The target is the PpiC domain of the chaperone SurA from Pseudomonas fluorescens.

Target sequence: SEELHLANILIPTPESANSEAIQSAARQAMEVYQQLKQGADFAQLAIARSGSDNALEGGDMGWRKAAQLPPPFDRELSAMAVGDITQPARTPGGFIILKLLD

Starting nanobody, numbered sequentially along the chain: DVQLVESGGGLVQPGGSLRLSCAASGFTSSIQSMGWFRQAPGKEREFIGAIIVSLGISYYAISERGRFTISRDNSKNTLYLQMNSLRPEDTAVYYCAATREIVIGDDVRKAFDYWGQGTLVTVSS

Predicted structure:
Amino acid sequence: SEELHLANILIPTPESANSEAIQSAARQAMEVYQQLKQGADFAQLAIARSGSDNALEGGDMGWRKAAQLPPPFDRELSAMAVGDITQPARTPGGFIILKLLD
Amino acid sequence: DVQLVESGGGLVQPGGSLRLSCAASGFTSSIQSMGWFRQAPGKEREFIGAIIVSLGISYYAISERGRFTISRDNSKNTLYLQMNSLRPEDTAVYYCAATREIVIGDDVRKAFDYWGQGTLVTVSS
Repeated sequence: SEELHLANILIPTPESANSEAIQSAARQAMEVYQQLKQGADFAQLAIARSGSDNALEGGDMGWRKAAQLPPPFDRELSAMAVGDITQPARTPGGFIILKLLD
Repeated sequence: DVQLVESGGGLVQPGGSLRLSCAASGFTSSIQSMGWFRQAPGKEREFIGAIIVSLGISYYAISERGRFTISRDNSKNTLYLQMNSLRPEDTAVYYCAATREIVIGDDVRKAFDYWGQGTLVTVSS
């Protein structure tokens, strides 16, 4: 089966987040994305900014099957090269950026 | 109020390029997102991409990556859409849109409050 080595950065939104909190999270996610596009180290930004359980491990998610990824990532990752990142995407837990490690 | 006026549409041959402009006027200081949409005959309005004004960062619908580039001139409150390698299926009315919020998500059409009148782009040999 096809597997992808991924890392993530999550900017969380609480379940009870109001519009202002969602907007703040959106701004933070886009700021992180801008820094990554300018060459910032993904793992270091994950340590500094990610609210995910794997933040201290640089956002490393291990190997995941392509079929397990939710939209839009299933389509976006198929067109990416190793080292590329996704644009931020909204999920129930917050805004996520993925990186294709391998 | 915020007014948006698109320009730069016209007839272009397949393979050609065209740059659209959108001039924003009125109470523009609170605008956080500006974007481009298009509507081909008989189809629903389709998101192309947007820019976050305060950050200068553009993002695009997945289907539109590669040929189109969005940029903005902060000093003139003007949004641009550079379209390259145009194809007949790009024929549509192109709309500029704006809103006071940062927009990321599934239903971006509902997030935009202000709309221009549109400019027609026809790609035909």

Nothing here has been measured: the structures and all changes in binding are a model's predictions.

Round 1 makes I57M in the binder's CDR2, and predicted affinity stays about level. The mutation exchanges a branched hydrophobic side chain for a longer, more flexible one. Neither version can be placed on the target with confidence, so there are no reliable contacts to compare. The starting design remains the incumbent, the best design so far and the one that receives the next mutation.

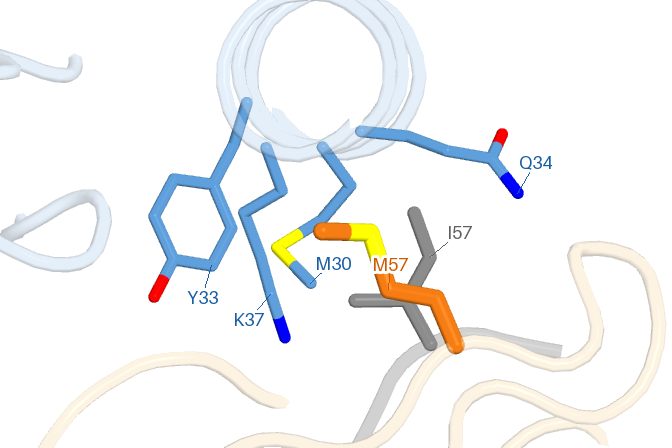
I57M near target M30, Y33, Q34 and K37, with the old side chain in gray, the new one in orange and the target's residues in blue. These views use one predicted model apiece and draw its polar contacts as dashes; a bond that most other predictions lack is treated as absent in the text.

In round 2, I102H in CDR3 underperforms the incumbent in silico. An aliphatic side chain gives way to a polar ring, but the binding geometry is uncertain both before and after, and no particular contact can be blamed. I102 stays.

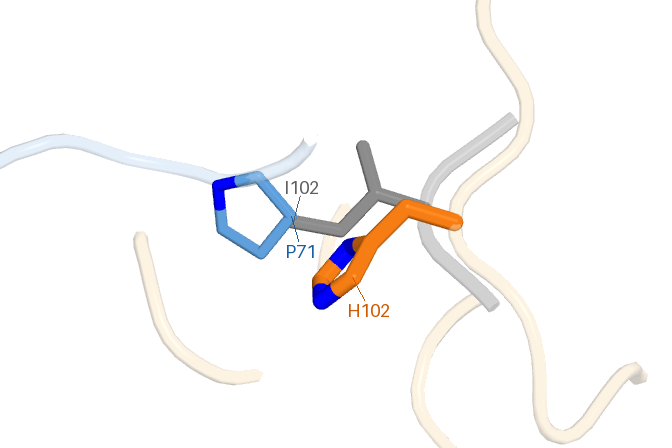
I102H beside target P71, with the old binder laid onto the new pose.

Round 3 tries I102Y at the same position, and the design is predicted to bind worse. Tyrosine offers more nonpolar surface than histidine, though it is also flat and considerably larger than isoleucine. Again the nanobody has no dependable placement from which to read a cause, and the mutation is dropped.

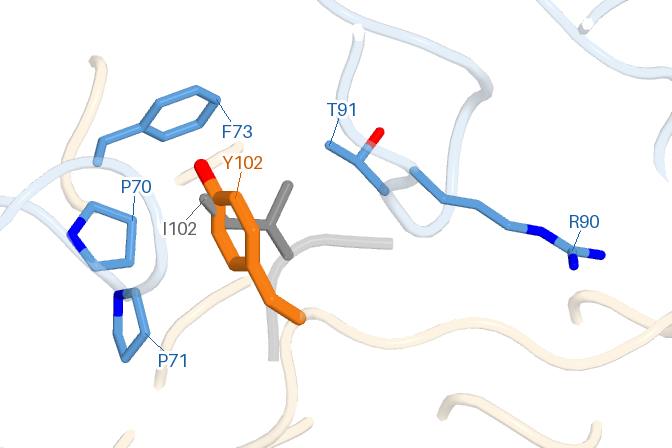
I102Y among target P70, P71, F73, R90 and T91, with the old binder superimposed on the new pose.

With S58A in CDR2, round 4 sees predicted affinity rise. Where the serine version has no settled orientation, the nanobody now sits on the target clearly enough for its contacts to be read, with all three CDRs meeting the helix that carries target Q23, R27 and M30. A58 itself only grazes target Q87, which hardly explains the gain. Removing the hydroxyl may act indirectly, perhaps by favoring a CDR2 conformation that presents the neighboring side chains well. The S58A design becomes the incumbent.

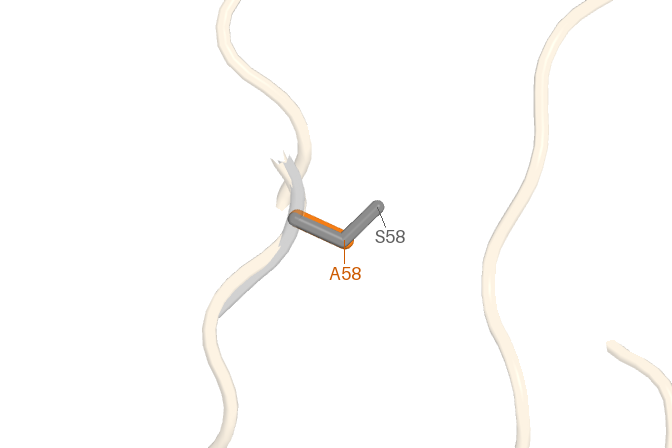
S58A in the binder, with no target residue close enough to be drawn.

Round 5 puts I102F into CDR3, and predicted affinity falls sharply. In the incumbent, I102 rests against target A26 and R27 while its backbone hydrogen-bonds to target Q23. With phenylalanine, the model loses confidence in the placement. Since the side chain is still hydrophobic, the likely problem is shape: a rigid ring may not fit this close to the helix while leaving the backbone within reach of its partner.

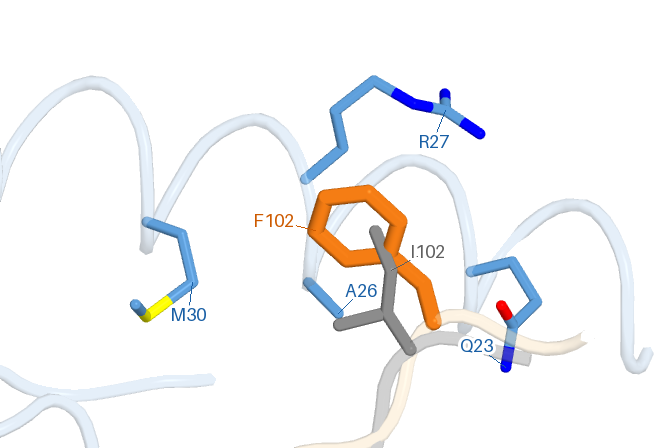
I102F with target Q23, A26, R27 and M30.

L55Q, the CDR2 mutation of round 6, performs about the same as the incumbent in silico. Leucine lies against target M30 and E31 and makes a backbone hydrogen bond to target Q34. Glutamine replaces these contacts with a hydrogen bond to the backbone of target R27, and elsewhere binder I104 loses its contact with target P88. The new polar interaction may roughly offset what is given up. With no net gain, L55 is retained.

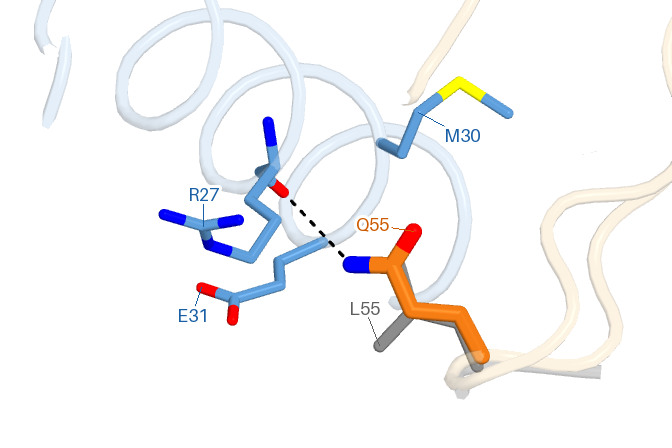
L55Q alongside target R27, M30 and E31.

Round 7 tests I102L, which is predicted to bind far worse. Leucine has the same size and much the same hydrophobicity as isoleucine, yet the arrangement against target Q23, A26 and R27 gives way to an uncertain pose. Histidine, tyrosine, phenylalanine and leucine all lack isoleucine's branch at the beta carbon. A reasonable inference is that this branch helps both to restrain the CDR3 backbone and to fit the surface of the helix.

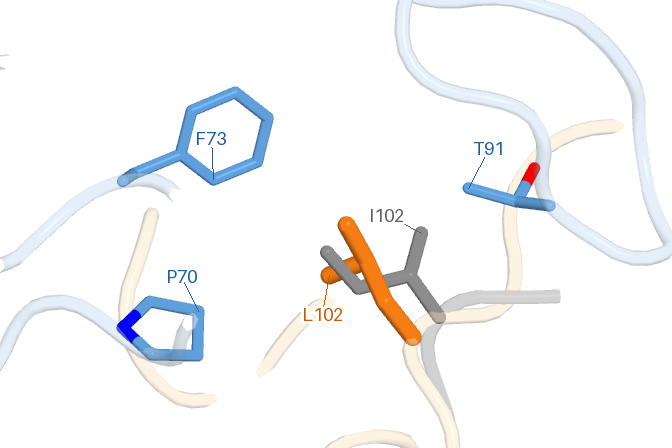
I102L near target P70, F73 and T91, with the old binder overlaid on the new pose.

In round 8, G105V in CDR3 underperforms by a wide margin in silico. The glycine makes only glancing contact with target R90, and the valine variant cannot be positioned reliably. A residue can matter while burying very little: glycine allows backbone angles that valine strongly disfavors, and it needs no room for a side chain. Either property could be at work here.

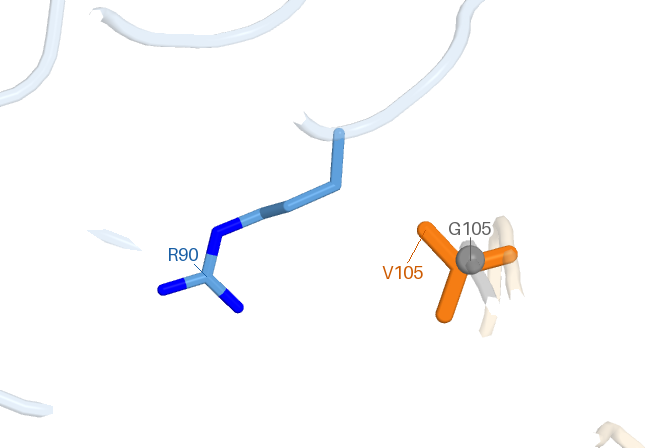
G105V next to target R90.

Round 9 moves to CDR1 with Q32W, and predicted affinity drops steeply. The incumbent's glutamine hydrogen-bonds to target R27, whereas the tryptophan design has no trustworthy binding geometry. Tryptophan lacks the side-chain oxygen that can accept a hydrogen bond from arginine, and it adds a good deal of bulk, so lost polar pairing and crowding are both plausible causes.

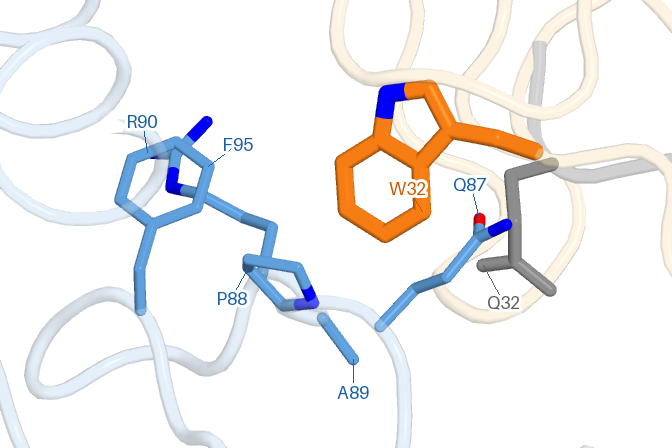
Q32W with target Q87, P88, A89, R90 and F95, the old binder laid onto the new pose.

Round 10 brings E101H in CDR3, and the variant is predicted to bind worse. Glutamate leans on target Q23, while histidine leaves the complex too uncertain for contacts to be assigned. E101 makes no salt bridge to the target, so it is unclear whether its shape, its charge or some role within the loop is being missed. The incumbent still carries S58A alone.

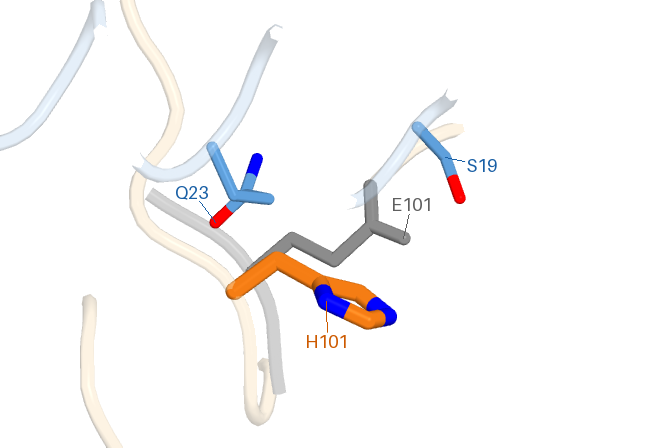
E101H near target S19 and Q23.

I57N in CDR2, tried in round 11's successor position below, is best read alongside the other hydrophobic contacts, but first comes I104W in CDR3. In round 11 this mutation underperforms badly in silico. I104 nestles among target A26 and M30 on the helix, P88 in a loop and F95 on a strand, a hydrophobic patch where these elements meet. With tryptophan, no convincing pose remains. The patch evidently accommodates a compact aliphatic group, and the indole is probably too large for it.

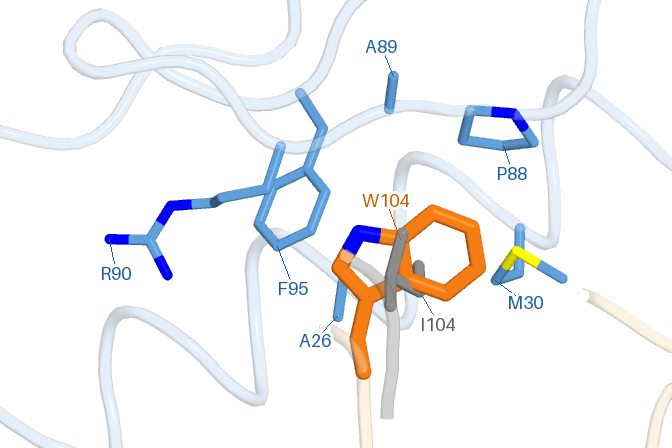
I104W amid target A26, M30, P88, A89, R90 and F95.

Round 12 makes I57N, and predicted affinity falls. Isoleucine covers target M30, Y33 and Q34. Asparagine keeps contact with Q34 and forms hydrogen bonds to it and to the backbone of M30, but the packing against M30 and Y33 goes, as does the backbone hydrogen bond from binder L55 to target Q34. Polar groups must shed water to pair at an interface, and the new bonds apparently do not repay these losses. A preference for hydrophobic side chains would also fit the neutral result with methionine, although that came before S58A.

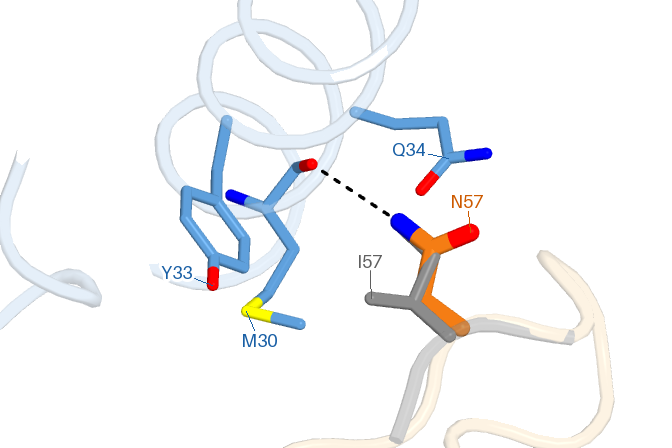
I57N against target M30, Y33 and Q34.

In round 13, Q32E in CDR1 outperforms the incumbent in silico. The hydrogen bond to target R27 becomes a salt bridge. Glutamate has nearly the shape and reach of glutamine, so it can presumably add a complementary charge without disturbing its surroundings, whereas tryptophan offers neither the shape nor the charge. Q32E joins S58A in the incumbent.

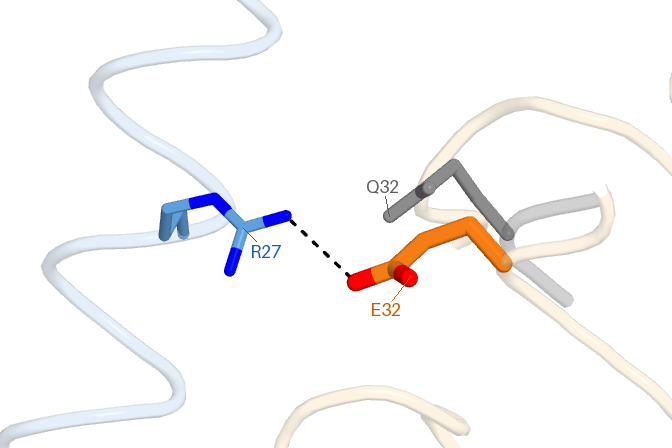
Q32E facing target R27.

Round 14 introduces I52V in CDR2, and the design is predicted to bind better. Both side chains sit against target M30, so the contacts do not explain the difference. Valine keeps the beta branch and is one carbon smaller, which might ease crowding around a methionine that several binder residues share. The mutation is carried forward with the other two.

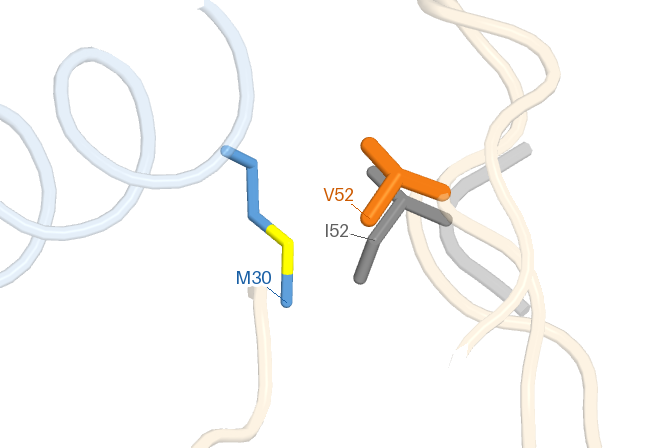
I52V beside target M30.

With I104M in CDR3, round 15 sees predicted affinity decline. Methionine still reaches target A26, M30, P88 and F95, but misses target A89, which isoleucine touches in the current incumbent. Contacts gained elsewhere, binder Y59 with target Q87 and binder I62 with target E76, do not make up the difference. Taken with the tryptophan result, this suggests that the patch prefers a compact, branched side chain to a bulky or flexible one. I104 stays.

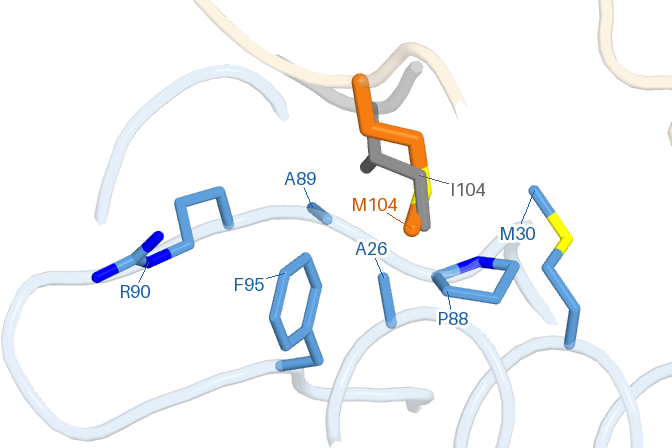
I104M surrounded by target A26, M30, P88, A89, R90 and F95.

The best design overall is that of round 14, carrying Q32E, I52V and S58A. It is predicted to bind far better than the starting nanobody, though confidence in its modelled interface is only moderate.

Final sequence: DVQLVESGGGLVQPGGSLRLSCAASGFTSSIESMGWFRQAPGKEREFIGAIVVSLGIAYYAISERGRFTISRDNSKNTLYLQMNSLRPEDTAVYYCAATREIVIGDDVRKAFDYWGQGTLVTVSS

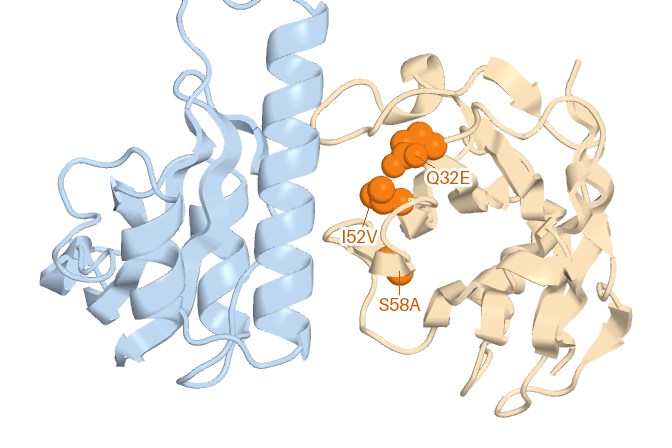
The whole final complex, with the target in pale blue, the binder in pale orange and the side chains from Q32E, I52V and S58A as orange spheres.

The predictions favor a binder that lays hydrophobic side chains along the target helix around M30 and secures them with polar contacts. Binder V52, L55, Y59 and I104 all meet that methionine, with I104 extending to target A26, P88, A89 and F95, while binder I57 covers target Y33 and Q34. Target R27 takes a salt bridge from binder E32 and a hydrogen bond from binder S54, and binder E101 rests on target Q23. The backbones of binder I102, L55 and Y60 hydrogen-bond to target Q23, Q34 and Q87 respectively, and I62, a framework residue like Y60, touches target P72.

On the binder, the modelled preferences are for isoleucine at 102 and 104, glutamate at 32 and 101, a hydrophobic residue at 57, and the smaller of the options tried at 52, 58 and 105: valine, alanine and glycine. Position 55 tolerates glutamine as well as leucine. The predictions argue against aromatic rings at 32, 101, 102 and 104, against trading the packing at 57 for hydrogen bonds, and against assuming that one hydrophobic residue can stand in for another in CDR3.